Scientist: Our target, a zinc ribbon domain-containing protein from Alphaproteobacteria, presents helices and loops where greasy leucines and methionines mingle with polar and charged groups. How does a nanobody cover the former while satisfying the latter?

The target sequence: MSLLCQSCGMPFSRSGLAHGHESDGSPSADYCALCYDGGVFLQPAMKRTSMQHLVMHSFEREGWPNAAAWAATRHIAFLKRWRGTKTPQT

The starting nanobody: QVQLVESGGGSVQAGGSLRLSCAASGSPLSRYTFGWFRQAPGKEREGVAALSGRLGVTYYANSVKGRFTVSLDNAKNTVYLQMNSLKPEDTALYYCAALKALTDRPLDESVYNYWGQGTQVTVSA

Co-folded model of the target and the binder:
């Protein structure tokens, strides 16, 4: 089980982010319920930069300066969903 | 499954305020992105405001920025739309919608799966 959702980068926790599910109903080891269900990404056309901006906006809402929010979201590029070639899954 | 019920609509004179409520039942707010949409007679439905229940991020149409505020109350499992400085152009049927996902298109009605029945807002000159 990954410690972070490999799509949005948010941590899994006991009271927080639920795992998504594969098409057979088993829990995804890698992806949260806000990004993934039924074996597919819920927004399959979303670009990596769009995910980064969404999460940056969340940090800024919490009071982070823009530069710090930018720095805190660079790791998204290395998550399983976004790394490698064009469309690692569909 | 989430069920959505809007309330708080009514008639108000221009310059007035109303607060719409969207009571969500069946699931925590943190599982959803919520959107407020409106449809005036003879027009297409348009996105007004949205909020990510997980991230707390808010979005507004340019026509309502500075006048409308979207918020939530987790204890009441309710999403709010505070509408200030109302204009006759704001007259419409207002809908609450929900999407069980993150989205980069929060004001696009086509991404939303769950809809309330709507509440009427009428702003007289």
């Amino acid at each position: 089980m990954s410690l972070l959702c490999q799509s949005c980068g948010m941590p899994f926790s006991r009271s927080g982010l639920a795992h998504g599910h594969e098409s057979d109903g088993s829990p995804s080891a890698d992806y949260c319920a806000l990004c993934y269900d039924g074996g597919v990404f819920l927004q399959p056309a979303m670009k990596r930069t769009s995910m980064q901006h969404l999460v940056m906006h969340s940090f800024e809402r919490e009071g982070w300066p823009n530069a710090a929010a930018w720095a805190a979201t660079r790791h998204i590029a290395f998550l399983k969903r976004w790394r490698g070639t064009k469309t690692p899954q569909t | 499954q989430v069920q959505l019920v809007e309330s708080g609509g009514g008639s108000v004179q221009a310059g007035g305020s109303l607060r719409l409520s969207c009571a969500a039942s069946g699931s925590p707010l943190s599982r959803y992105t919520f959107g407020w949409f409106r449809q005036a007679p003879g027009k297409e439905r348009e996105g007004v405001a949205a909020l990510s229940g997980r991230l707390g991020v808010t979005y507004y149409a340019n026509s309502v920025k500075g006048r409308f505020t979207v918020s939530l109350d987790n204890a009441k499992n309710t999403v709010y739309l505070q509408m200030n400085s109302l204009k006759p152009e704001d007259t419409a049927l207002y809908y609450c919608a929900a999407l069980k996902a993150l989205t980069d298109r929060p004001l696009d009605e086509s991404v939303y799966n769950y809809w309330g029945q709507g509440t009427q807002v009428t702003v007289s000159a």

Colleague: Every structure and effect on binding here is a computational judgement, not a measurement. Numbering runs sequentially along each chain, without an antibody scheme.

Scientist: Help me understand how L55G, in the binder's CDR2, affects recognition.

Colleague: Predicted recognition suffers badly. L55 rests against target M10, L54 and S58, and its backbone hydrogen-bonds to S58. With glycine, no reliable pose emerges, probably because that hydrophobic cover is gone.

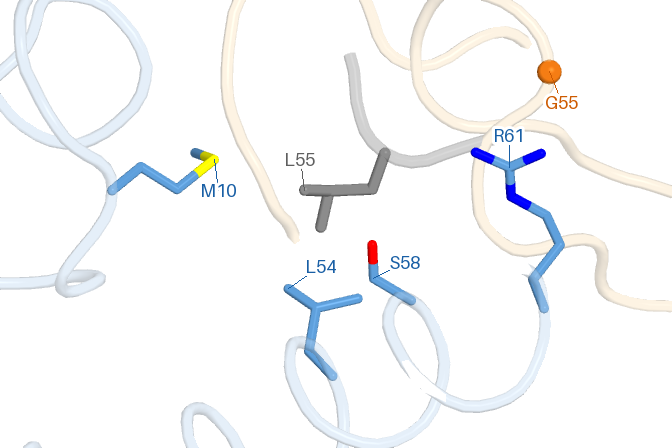
L55G laid onto the earlier pose beside target M10, L54, S58 and R61, with old side chains gray, new orange and target residues blue. These views use one predicted model apiece and draw its polar contacts as dashes; the text counts only contacts that most of the models share.

Scientist: Do L55F and T58D together tighten or loosen the modelled complex?

Colleague: They loosen it greatly, leaving the placement uncertain. Binder T58 only grazed target H57. A ring may fit leucine's space poorly, but this candidate cannot separate that from the added charge.

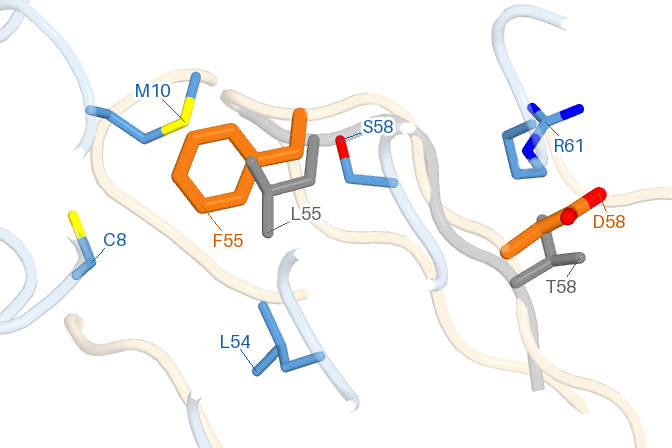
L55F and T58D with target M10, L54, S58 and R61.

Scientist: Does T103R, in CDR3, disrupt association?

Colleague: Yes, severely, in the prediction. Threonine lightly brushes target M46 and L54, and arginine yields no dependable arrangement. Such slight contacts don't explain the damage.

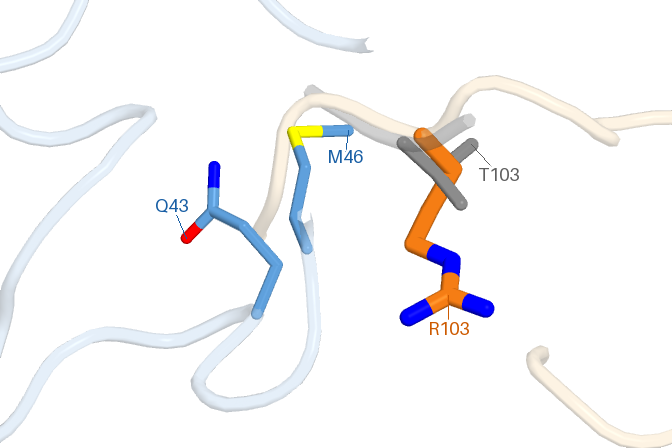
T103R with target Q43 and M46.

Scientist: What happens to binding with R31S in CDR1 and Y59D in CDR2?

Colleague: It likely goes up, making this the best design so far. Binder position 31 stops brushing target A18 but still skims L34, while 59 gives up faint contacts with target L54 and H57. Meanwhile, binder T103 settles against target Q43 and hydrogen-bonds to it. Trimming the edges may improve the seating, though neither change can be credited alone.

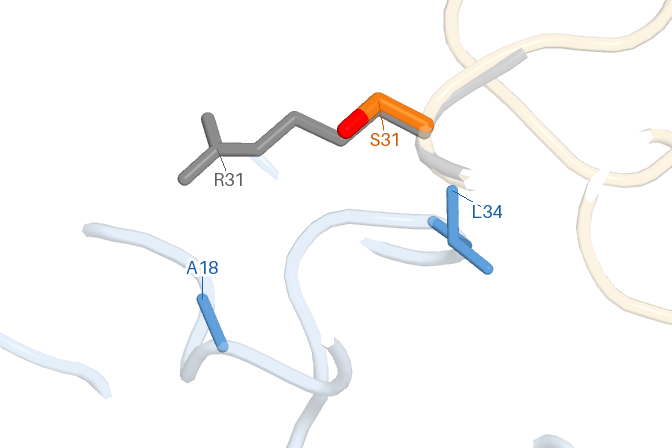
R31S with target A18 and L34.

Scientist: How does adding V57G and T58L stack up against that design?

Colleague: Far behind in predicted binding. Binder V57 lay against target L54, H57, S58 and R61; glycine keeps only a backbone hydrogen bond to S58. The new leucine merely skims target H57 and R61. Other contacts form, but binder T103 loses target Q43. I suspect the missing valine matters, though it isn't isolated.

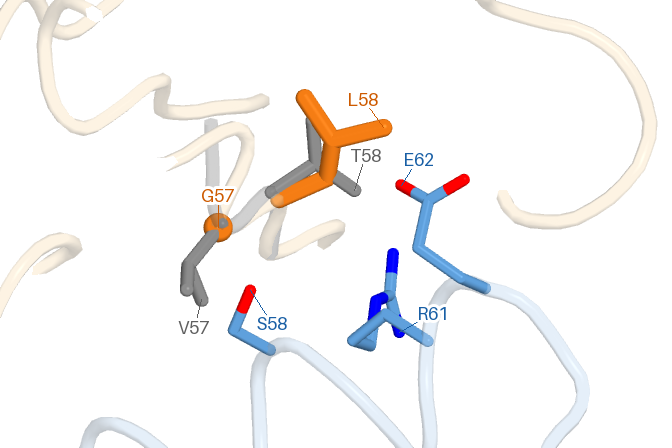
V57G and T58L near target S58, R61 and E62, with the old binder laid onto the new pose.

Scientist: Suppose the best design so far carried T103R. Would it be a poorer binder?

Colleague: Yes, a much poorer one by prediction, with no trustworthy pose. The change now removes threonine's hydrogen bond to target Q43. But arginine also fared badly without that bond to lose, so its length or charge may be unwelcome.

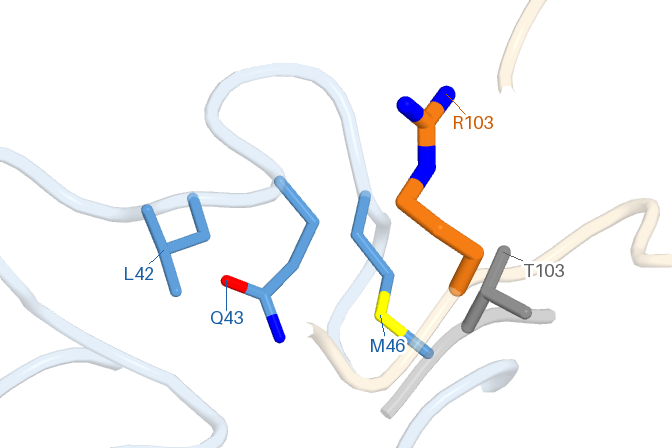
T103R with target L42, Q43 and M46.

Scientist: How does L102F, in CDR3, affect recognition?

Colleague: Predicted recognition looks essentially the same. Leucine touches target C8 and L34, with a backbone-to-backbone hydrogen bond to L34. Phenylalanine preserves these and reaches target C35 and L54, but binder T103 loses its bond to target Q43. Gain and loss may cancel, and leucine stays.

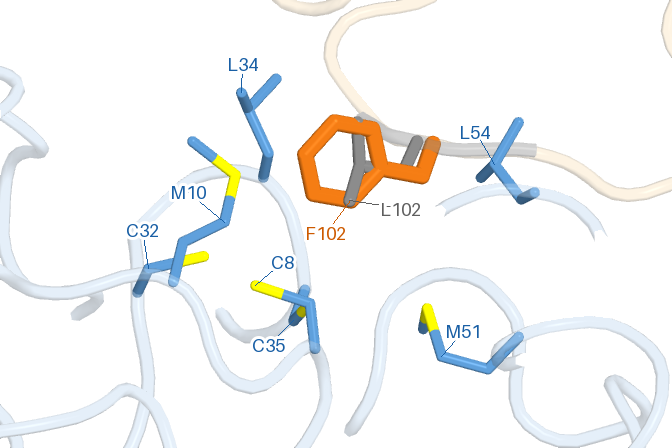
L102F with target C8, L34, C35 and L54.

Scientist: Does R54F, in CDR2, tighten or loosen the modelled complex?

Colleague: It tightens it, and is carried forward. Arginine contacted target M10 and L34 and hydrogen-bonded to the S15 backbone. Phenylalanine spreads across target M10, R14, G16, L17 and L34, while its own backbone bonds to R14. A flat, nonpolar ring plausibly suits this greasy patch better than a flexible, charged chain.

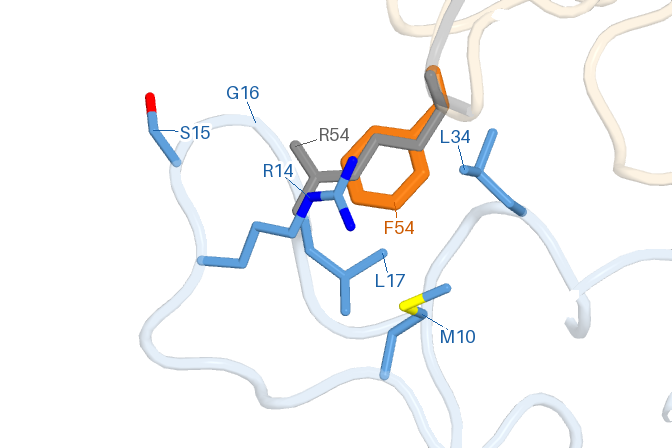
R54F with target M10, R14, S15, G16, L17 and L34.

Scientist: Does S52F, also in CDR2, disrupt association?

Colleague: Yes, predicted association drops sharply. Serine had no consistent target contact. The ring reaches target L54, but the hydrogen bonds from binder F54 to target R14 and binder T103 to target Q43 disappear. The bulk may nudge both loops out of position.

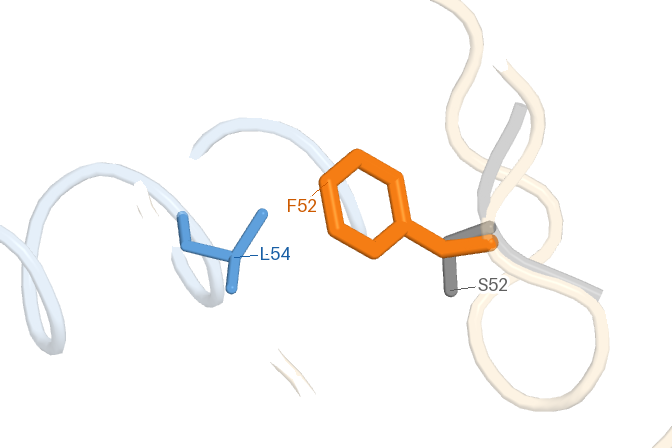
S52F with target L54.

Scientist: What happens to binding with L102F and T103R together?

Colleague: It likely falls steeply. No convincing pose remains to show the former contacts with target C8, L34 and Q43. Phenylalanine alone was tolerated and arginine alone was not, so arginine is the likelier cause.

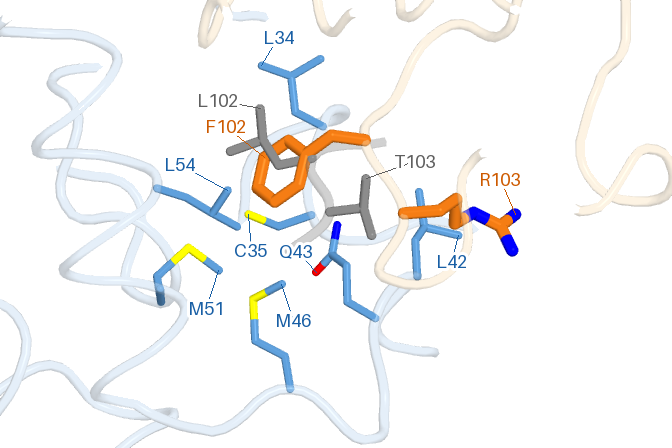
L102F and T103R with target L34, C35, L42 and Q43.

Scientist: Where does A101V with L102F stand against the best design so far?

Colleague: Far behind, as modelled, and without a settled pose. Binder A101 sits against target L42, where a branched valine may not fit. L102F was neutral in an earlier background, which casts suspicion on valine or the combined bulk.

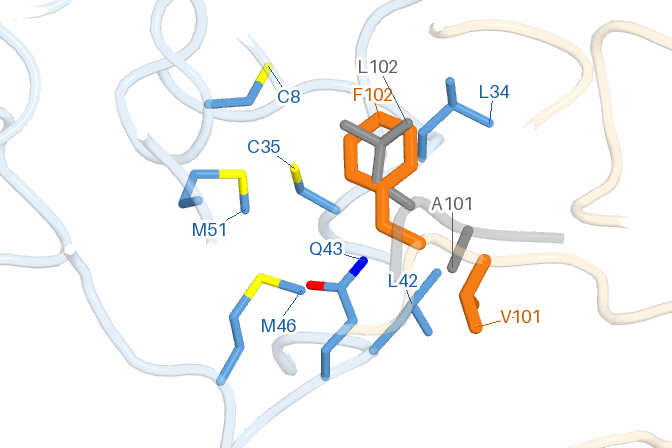
A101V and L102F with target C8, L34, L42 and Q43.

Scientist: Suppose S52F and T103R were both present. A poorer binder?

Colleague: Yes, far poorer in the prediction. Binder F52 again reaches target L54, but arginine only brushes target Q43 and L54, without threonine's hydrogen bond. The backbone of binder L102 bonds to Q43 instead, and binder F54 loses target G16. Each change was unfavorable alone, and pairing them brings no rescue.

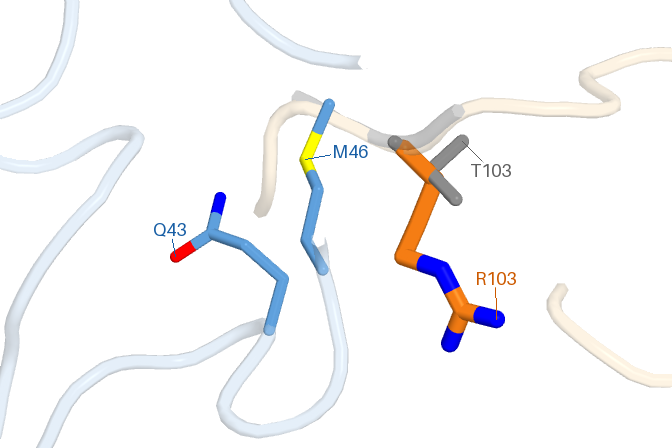
T103R with target Q43 and M46.

Scientist: How do L102I and D104F, both in CDR3, affect recognition?

Colleague: Predicted recognition suffers greatly. Isoleucine keeps the backbone bond to target L34 but trades C8 for C35 and M51. Binder D104 touched target M46 and S50, hydrogen-bonding to S50; phenylalanine adds target A45 but cannot make that bond. CDR2 loses contacts too. The missing polar link may matter, though either change could be responsible.

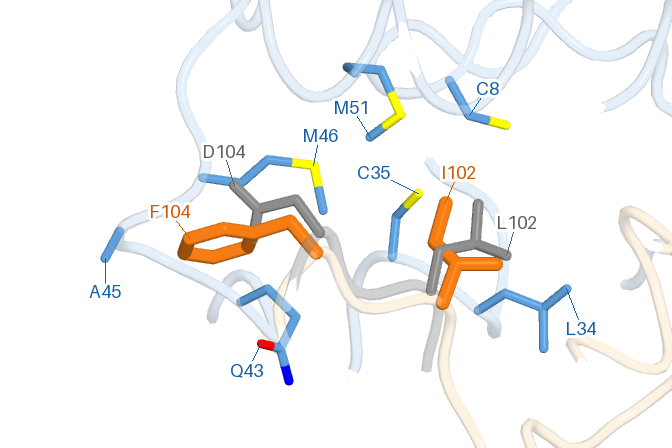
L102I and D104F with target C8, L34, C35, A45, M46 and M51.

Scientist: Do L55W and D104E tighten or loosen the modelled complex?

Colleague: They loosen it drastically, and no credible pose emerges. Tryptophan is much larger than the leucine lying against target L54 and S58. Glutamate keeps aspartate's charge but may overshoot target S50. Their effects can't be separated.

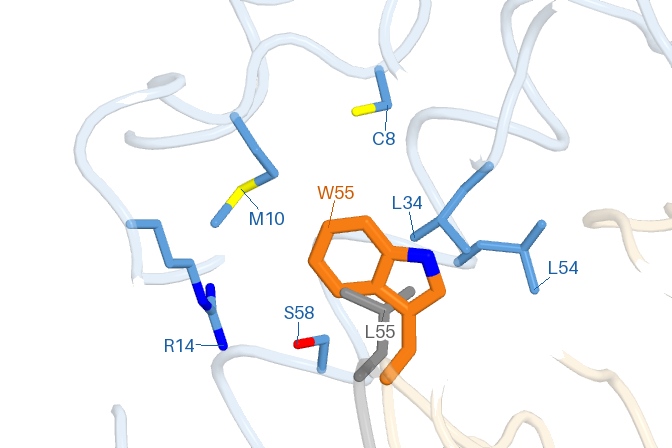
L55W with target M10, L54 and S58.

Scientist: Do S31L and D59Y disrupt association?

Colleague: Yes, predicted association weakens. Leucine grazes target G16 as well as L34, and the restored tyrosine skims target L54 and H57, where aspartate had no lasting contact. Binder F54 loses its bond to target R14, and binder V57 leaves target L54. Bulk at the edges may unsettle more useful contacts.

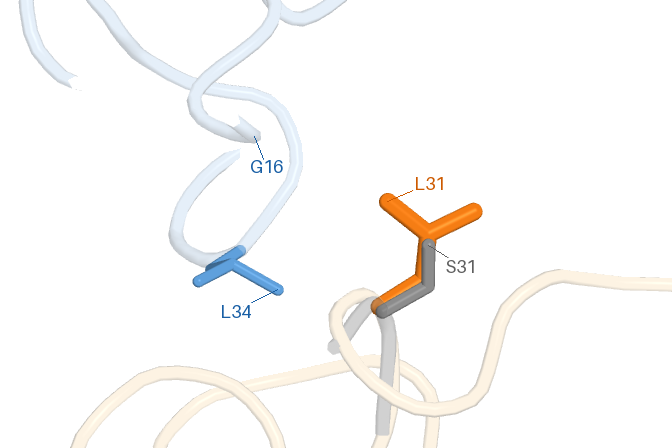
S31L with target G16 and L34.

Scientist: What happens to binding with F54L?

Colleague: It likely goes down. Leucine retains the backbone bond to target R14 and contact with L17 and L34, but no longer covers M10, R14 or G16. Binder T103 also loses target Q43. Hydrophobicity alone seems insufficient; the ring's breadth probably helps.

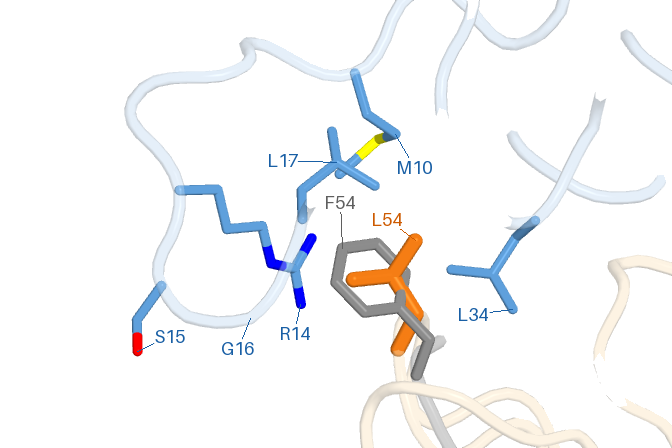
F54L with target M10, R14, G16, L17 and L34.

Scientist: How does L55E stack up against the best design so far?

Colleague: Far behind in predicted binding, with its placement unresolved. Burying a carboxylate where leucine met target L54 and S58 would probably be costly. Smaller, aromatic and charged replacements all fared badly here, although the aromatics came with other changes.

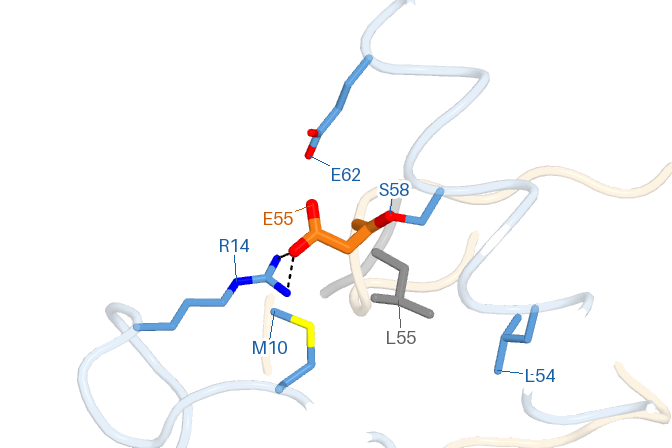
L55E with target M10, L54, S58 and E62.

Scientist: Which design comes out best overall?

Colleague: The one carrying R31S, R54F and Y59D. Its predicted binding is far better than the start's, though the interface is modelled with only moderate confidence.

Its sequence: QVQLVESGGGSVQAGGSLRLSCAASGSPLSSYTFGWFRQAPGKEREGVAALSGFLGVTDYANSVKGRFTVSLDNAKNTVYLQMNSLKPEDTALYYCAALKALTDRPLDESVYNYWGQGTQVTVSA

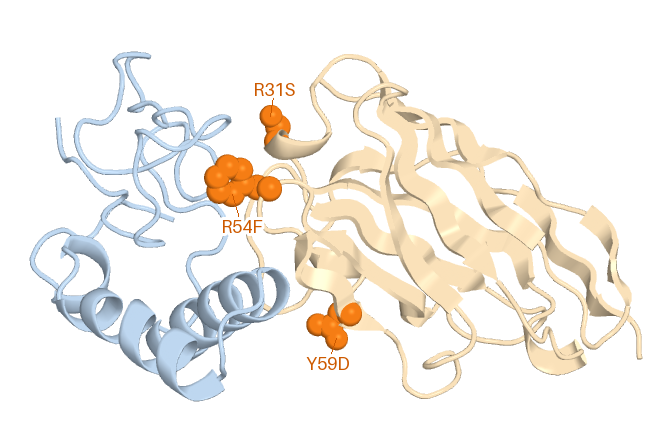
The final complex, target pale blue and binder pale orange, with side chains differing from the start as orange spheres.

Scientist: So what does this target want from a binder?

Colleague: In CDR2, the predictions favor an aromatic ring at 54 over target M10, L17 and L34, with leucine at 55 and valine at 57 against the helix bearing target L54 and S58. Binder G56 and T58 hydrogen-bond to target R61.

In CDR3, they favor a small alanine at 101 against target L42, and leucine or phenylalanine at 102, backbone-bonded to target L34. Short polar side chains follow: threonine at 103 for target Q43 and aspartate at 104 for target S50.

They also favor serine at 31 with aspartate at 59, judged only as a pair. Avoid a bulky ring at 52, glycine or negative charge at 55, and arginine at 103. Extra contact tends not to pay when existing hydrogen bonds are lost.